The starting design is a 68-residue, three-helix minibinder modelled against the type IV secretion protein Rhs from Thauera, possibly a single domain of it.

Target sequence: MWKFEYDAHGNLVASQTPEQAKVSTRSTYRYDPALHGLLAGRSVPGSGSAGQSVSYARNALGQVTRAETRDGAGNLVVAYDYQYDAAHRVVRIVDSRGGKALDYAWTPAGRLASTTLDGHVWRFQYDGVGRLAAIVAPNGATIEMKLLQSRARLFLR

Starting binder sequence: DEDEDEVLEELYEVFKRLFEEVGVDEETAEKGFQPFLEFIFTLDYEASFNSALLYFFRYFFVIYIRPQ

This is the structural model for those sequences.
């Protein structure tokens, strides 16, 4: 049986799966004291390095600036760093393990213009009412959203 | 269902063509296909194209750089 615990604000602070109950453990959840209701971290117990915890650092607007995953011994497994522009839009996410990054570029209207990974660029085109009309792959192939959505609708019928 | 399978195969080939230049292996492509489908179905409902694009490319980034 699943079990849940809540604080006085109604935030989930602990959960227990049936499997965790068999070994008398539970997952715990922490919240940012300055920004009530925003998740600051999650911990799942385990023996030795088998456990995991995730913690989030946030800017004053509540946007995640860093997410860290640690094993049960507290060793950093991976971290993702998030960078934002002056308009508070994400422009870069960096993986701590090898320095690879995903870059985002934005149009003046605030729509996603492109993403870049490993020097490969995906570009996004929009129609006159601002809907995504096409994705242009790094090789120049154009994938039109109307055609793709038309095929997807047939699949769902 | 044959028609459903044909549509899925077409969508999978579009997905693979989208990432052809990156040179992803089959396992990475298979892991990325489900989020791609969710992205396409989200666009049919509208509203938050930026969120859907950001989520899909972020998820692909995570699986692309993850060791096997």
């Amino acid at each position: 049986m699943w079990k849940f615990e809540y604080d006085a604000h109604g935030n989930l602070v602990a959960s227990q799966t049936p499997e965790q109950a068999k070994v008398s453990t539970r997952s715990t959840y922490r919240y940012d004291p300055a920004l009530h209701g925003l998740l600051a971290g999650r911990s799942v117990p385990g023996s030795g390095s088998a456990g995991q915890s995730v913690s989030y650092a946030r800017n004053a607007l509540g946007q995640v600036t860093r997410a860290e995953t640690r094993d049960g011994a507290g060793n950093l497994v991976v971290a993702y760093d998030y960078q934002y522009d002056a308009a508070h839009r994400v422009v870069r996410i960096v993986d701590s393990r090898g320095g690879k990054a995903l870059d985002y570029a934005w149009t003046p209207a605030g729509r996603l213009a492109s993403t870049t990974l490993d020097g490969h660029v995906w570009r996004f085109q929009y129609d006159g009412v601002g809907r995504l009309a096409a994705i242009v792959a790094p090789n120049g192939a154009t994938i039109e959203m109307k055609l793709l959505q038309s095929r997807a609708r047939l699949f769902l019928r | 269902d044959e028609d459903e399978d044909e549509v899925l195969e077409e969508l999978y080939e579009v997905f693979k063509r989208l990432f052809e230049e990156v040179g992803v292996d089959e396992e990475t492509a298979e892991k990325g296909f489900q989020p791609f489908l969710e992205f396409i179905f989200t666009l049919d409902y509208e509203a938050s194209f930026n969120s859907a694009l950001l989520y899909f490319f972020r998820y692909f980034f995570v699986i692309y750089i993850r060791p096997q």

Binder helices 1 and 2 lie against the target's helical residues from L148 to L156 and reach neighbouring strands. Helix 3 runs across a largely hydrophobic strand surface that includes the target's Y80, Y104 and F124. All structures and binding outcomes here are computational estimates, and none has been measured. Each round alters the working design, the best one so far.

## Round 1: position 17

The first replacement is R to E at position 17 in helix 1, where the arginine rests against the target's A141. Predicted binding is greatly reduced, so arginine stays. The variant cannot be placed reliably on the target. Charge reversal may be unfavourable near the binder's own acidic E20 and E21.

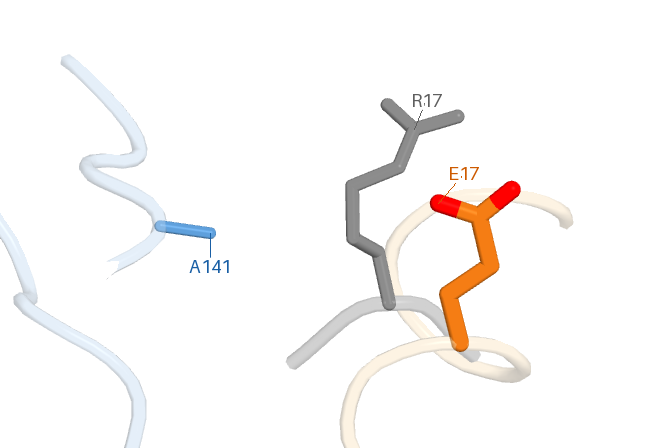
R to E at position 17, overlaid on the earlier pose, with the old side chain gray, the new one orange and target A141 blue. Throughout, dashed lines are the polar contacts of just the one model drawn; a bond that most other predictions lack is treated as absent in the text.

## Round 2: position 18

Next comes L to I at position 18. This helix 1 leucine nestles among the target's W122, I135, A137 and I143, with a backbone hydrogen bond to W122. The change is predicted to diminish binding sharply and is dropped. No dependable binding arrangement emerges, but isoleucine branches closer to the backbone and may fit these strands poorly.

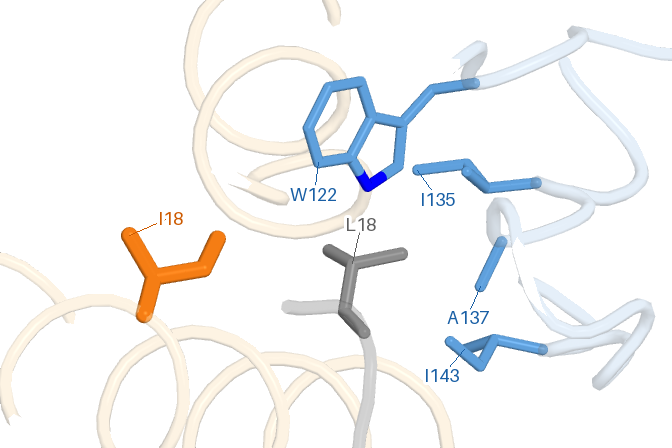
L to I at position 18, overlaid on the earlier pose, with target W122, I135, A137 and I143.

## Round 3: position 43

In helix 2, L to S at position 43 alters a residue that touches the target's L132 and makes a backbone hydrogen bond to Q149. Leucine is retained, as predicted binding is strongly reduced. The variant's placement is uncertain; a small, polar serine probably leaves hydrophobic surface uncovered.

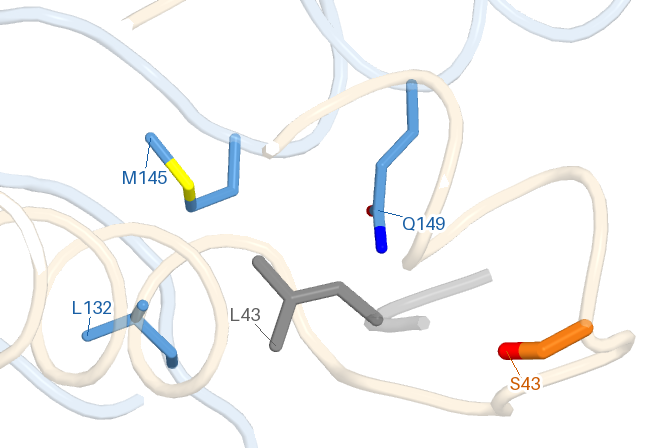
L to S at position 43, overlaid on the earlier pose, with target L132, M145 and Q149.

## Round 4: position 18

L to Y at position 18 puts an aromatic ring where leucine meets the target's W122, I135, A137 and I143. This greatly reduces predicted binding and is discarded. With no trustworthy model of the complex, crowding by the larger ring is only a plausible explanation.

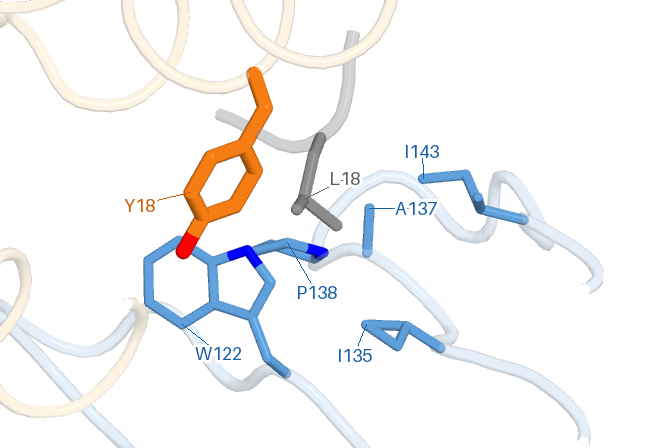
L to Y at position 18, overlaid on the earlier pose, with target W122, I135, A137, P138 and I143.

## Round 5: position 53

Helix 3 receives L to F at position 53, whose leucine contacts the target's L112, F124 and L132. Predicted binding is reduced, and the working design stands. The new contacts cannot be established, though a rigid phenyl ring may be too bulky for this hydrophobic patch.

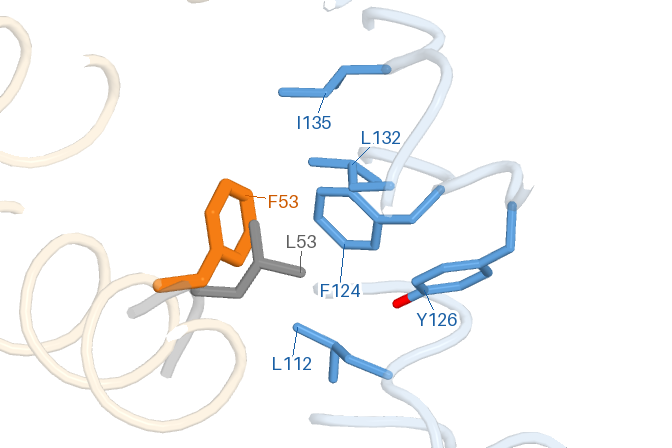
L to F at position 53, with target L112, F124, Y126, L132 and I135.

## Round 6: position 66

R to Q at position 66 removes a charge from the binder's tail, where arginine only grazes the target's R97. Predicted binding is essentially unchanged, and the replacement is not adopted. Glutamine brushes the target's Y80 and R97, while contacts elsewhere are both gained and lost. The position seems too peripheral to matter much.

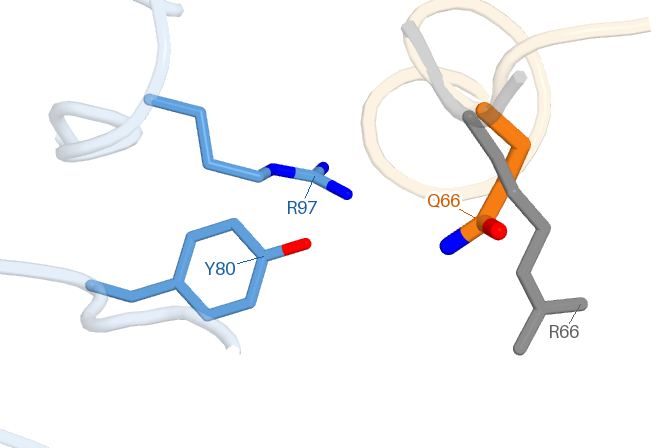
R to Q at position 66, with target Y80 and R97.

## Round 7: position 18

L to M at position 18 offers a flexible side chain to the target's W122, I135, A137 and I143, which surround the leucine. It is predicted to diminish binding, so leucine remains. The bound geometry is unresolved. The loss is milder than with isoleucine or tyrosine, perhaps because methionine can partly mimic leucine's shape.

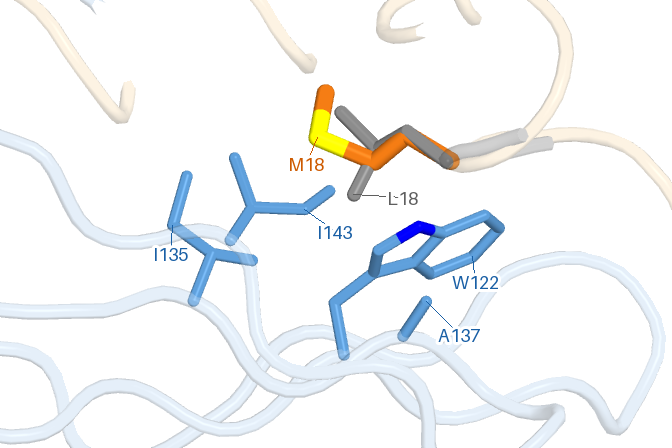
L to M at position 18, with target W122, I135, A137 and I143.

## Round 8: position 21

In the loop after helix 1, E to L at position 21 replaces a glutamate lying against the target's P138 and N139. Predicted binding is heavily reduced, and the variant is set aside. It has no reliable placement, but a bulky hydrophobic group may be ill suited to this meeting of loops.

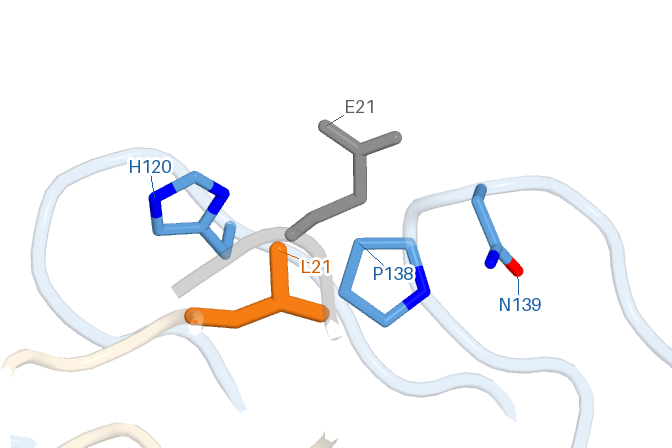
E to L at position 21, overlaid on the earlier pose, with target H120, P138 and N139.

## Round 9: position 21

E to G at position 21 removes the same side chain from beside the target's P138 and N139. Predicted binding is improved, and G21 enters the working design. Glycine only skims the target's H120, and binder L11, R17 and L18 loosen from target L148, A141 and A137, respectively. These contacts do not explain the gain. Glycine may let the loop turn in a way that neither glutamate nor leucine allows.

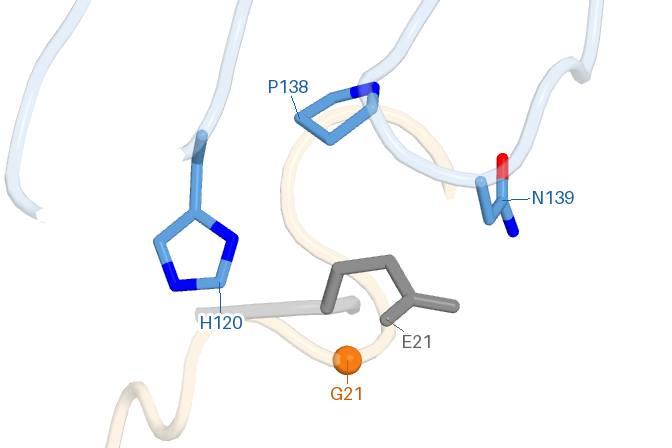
E to G at position 21, with target H120, P138 and N139.

## Round 10: position 41

F to S at position 41 takes away a helix 2 ring that covers the target's A152, F155 and L156. This leaves predicted binding about the same, and phenylalanine stays. Serine reaches only L156, but binder I40 picks up target A152, which may compensate.

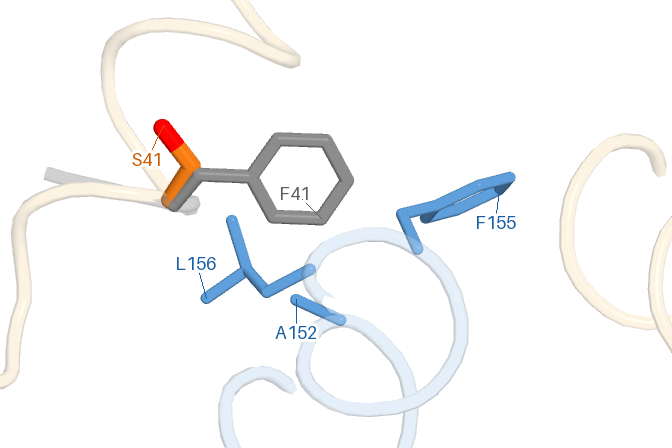
F to S at position 41, with target A152, F155 and L156.

## Round 11: positions 17 and 18

R to K at position 17 arrives with L to I at position 18. The arginine now lies loosely near the target's A137, N139, A141 and I143, while the leucine presses on W122, I135 and I143. Together they reduce predicted binding, and neither is kept. Lysine remains marginal. Isoleucine preserves the backbone hydrogen bond to W122 but fits closely only against I143. That thinner packing is a likely cause, in line with round 2, although lysine's share cannot be separated.

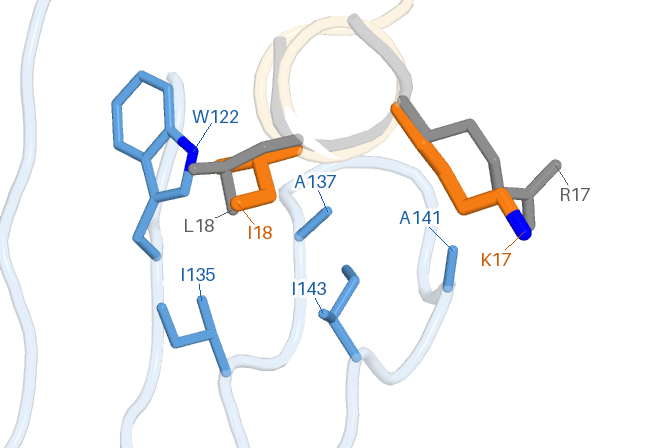
R to K at position 17 and L to I at position 18, with target W122, I135, A137, A141 and I143.

## Round 12: position 49

F to L at position 49 changes a helix 3 residue that leans on the target's loop at R131 and L132. With predicted binding effectively unchanged, the working design keeps phenylalanine. Leucine holds L132 and trades R131 for the target's Y126, suggesting that either hydrophobic shape serves.

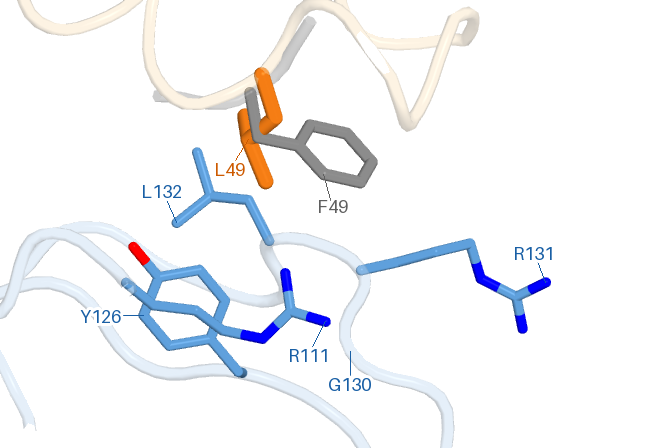
F to L at position 49, with target R111, Y126, G130, R131 and L132.

## Round 13: position 58

Farther along helix 3, R to V at position 58 shortens a side chain that lies against the target's I93. The replacement is predicted to diminish binding and is left behind. Valine makes only glancing contact with target I93, L102 and Y104, and binder N50 loses target W106. Valine probably lacks arginine's reach, and it is also less suited to a helix.

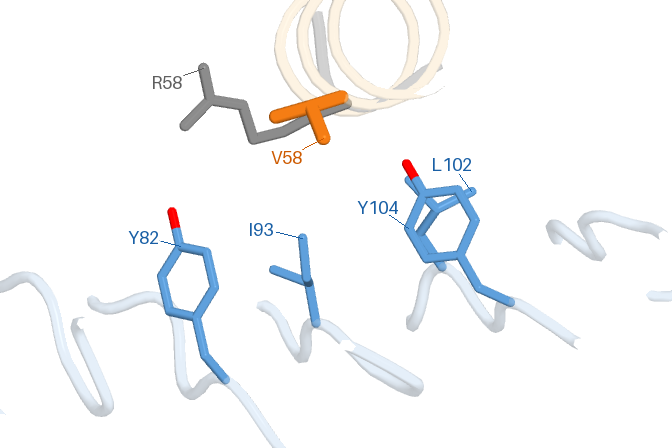
R to V at position 58, with target Y82, I93, L102 and Y104.

## Round 14: position 42

T to S at position 42 trims a methyl group from a helix 2 residue with no lasting target contact. It is predicted to boost binding, so S42 joins G21 in the working design. Serine does not engage the target consistently either, leaving the gain unexplained by contacts. Removing the branch might help the binder's own helix settle.

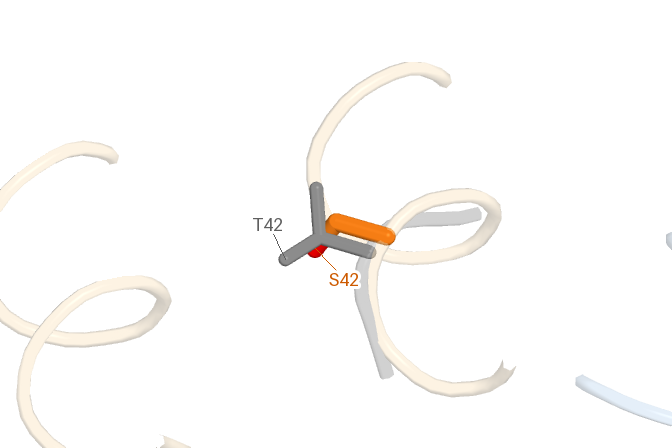
T to S at position 42, with no target residue near enough to draw.

## Round 15: position 53

L to F at position 53 returns in the updated working design, where leucine still meets the target's L112, F124 and L132. Predicted binding is greatly reduced, and leucine stays. The ring touches the same residues, but binder D44 loses its hydrogen bond to target Q149, binder N50 loses its bond to the target's L112 backbone, and binder F49 leaves target R131. The extra bulk seems to push neighbouring contacts apart.

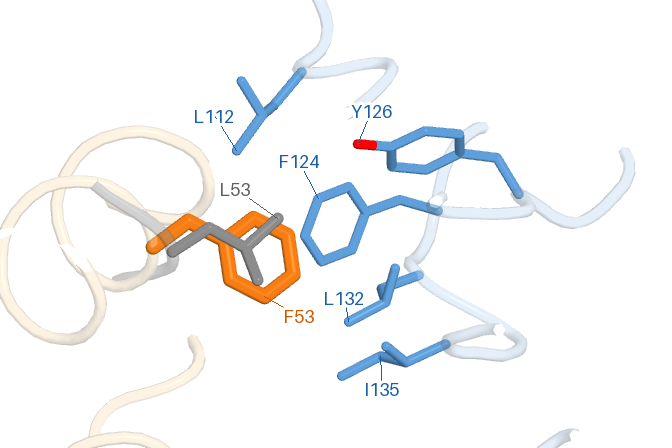
L to F at position 53, with target L112, F124, Y126, L132 and I135.

## Round 16: position 57

F to S at position 57 removes a helix 3 ring seated on the target's T115, W122 and F124. A large reduction in predicted binding rules it out. Serine gives up those contacts for a hydrogen bond to target Y104, and binder L54 loses target L112. The polar bond apparently cannot make up for the aromatic packing.

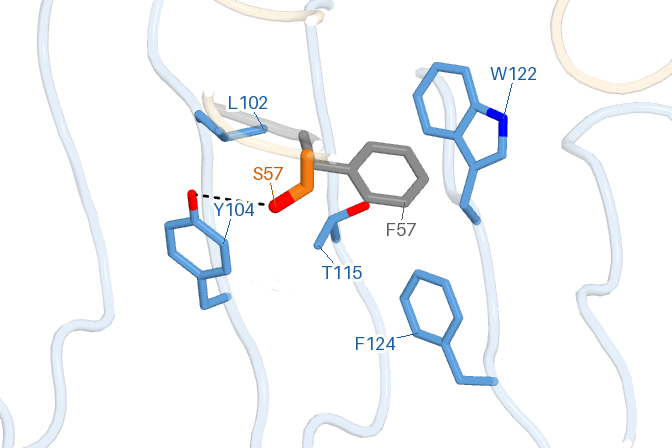
F to S at position 57, with target L102, Y104, T115, W122 and F124.

## Round 17: position 57

F to I at position 57 substitutes a branched hydrophobic group for the ring on target T115, W122 and F124. It is predicted to diminish binding severely, so phenylalanine remains. Isoleucine touches target L102, Y104 and T115 but misses W122 and F124, and binder L18, F39 and N50 also lose contacts. Hydrophobicity alone appears insufficient without the ring's reach and flat face.

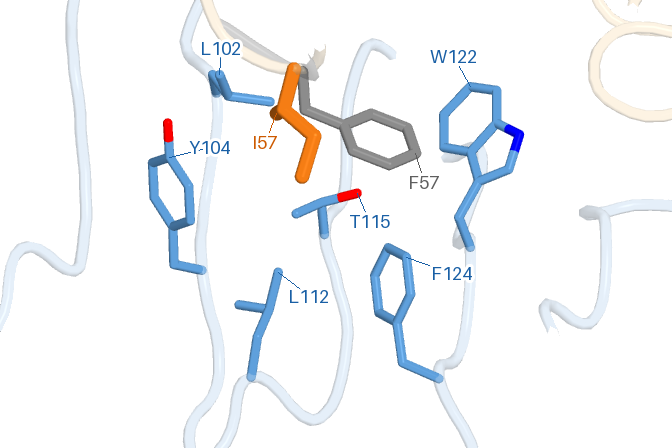
F to I at position 57, with target L102, Y104, L112, T115, W122 and F124.

## Round 18: positions 8 and 65

This round pairs L to E at position 8 in helix 1 with I to V at position 65 in helix 3. The leucine touches the target's F155, and the isoleucine its Y80, D95 and K100. Predicted binding is improved, and both are carried forward. Glutamate still meets F155. Valine gives up Y80, keeps D95 and K100, and gains a backbone hydrogen bond to target R97. Binder L11 also gains target A152 and F155, and binder I40 gains target Q149. Both ends of the binder may seat better, but neither replacement can be credited alone.

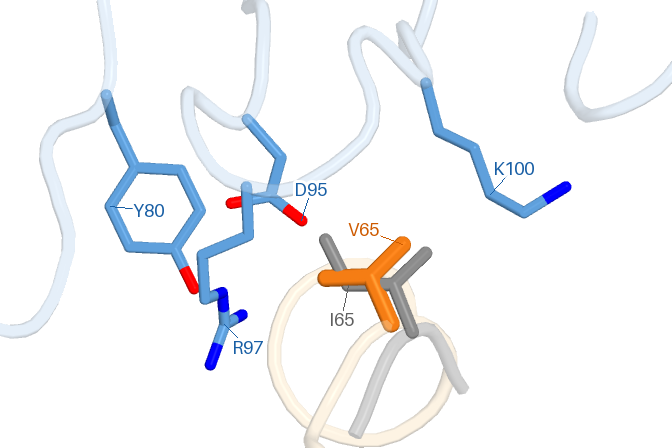
I to V at position 65, with target Y80, D95, R97 and K100.

## The resulting design

The best design overall carries E8, G21, S42 and V65, and its predicted binding is greatly improved over the start, with a confidently modelled interface.

Final binder sequence: DEDEDEVEEELYEVFKRLFEGVGVDEETAEKGFQPFLEFIFSLDYEASFNSALLYFFRYFFVIYVRPQ

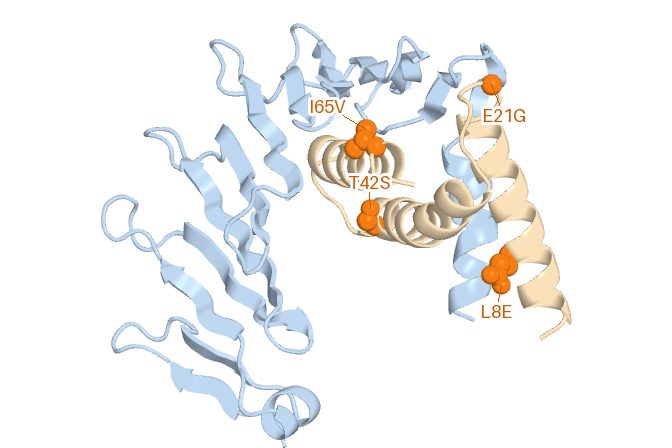
The final complex, with the target pale blue, the binder pale orange and side chains that differ from the start as orange spheres.

The predictions favour closely fitted hydrophobic side chains over the target's strands: leucine at binder position 18 against W122, I135 and I143, leucine at 53 against L112, F124 and L132, and phenylalanine at 57 against T115, W122 and F124. Binder L54 and F61 extend this surface, though neither is varied here. Also untested are the surrounding polar links: salt bridges from binder E10 and D44 to target R151 and R153, and hydrogen bonds from binder N50 and Y64 to target loops.

Elsewhere on the binder, the predictions favour glycine at 21, serine at 42, and E8 together with V65, while positions 41, 49 and 66 tolerate the replacements tried. They argue against glutamate at 17, leucine at 21, serine at 43 and valine at 58, and most consistently against reshaping L18, enlarging L53 or removing the ring of F57.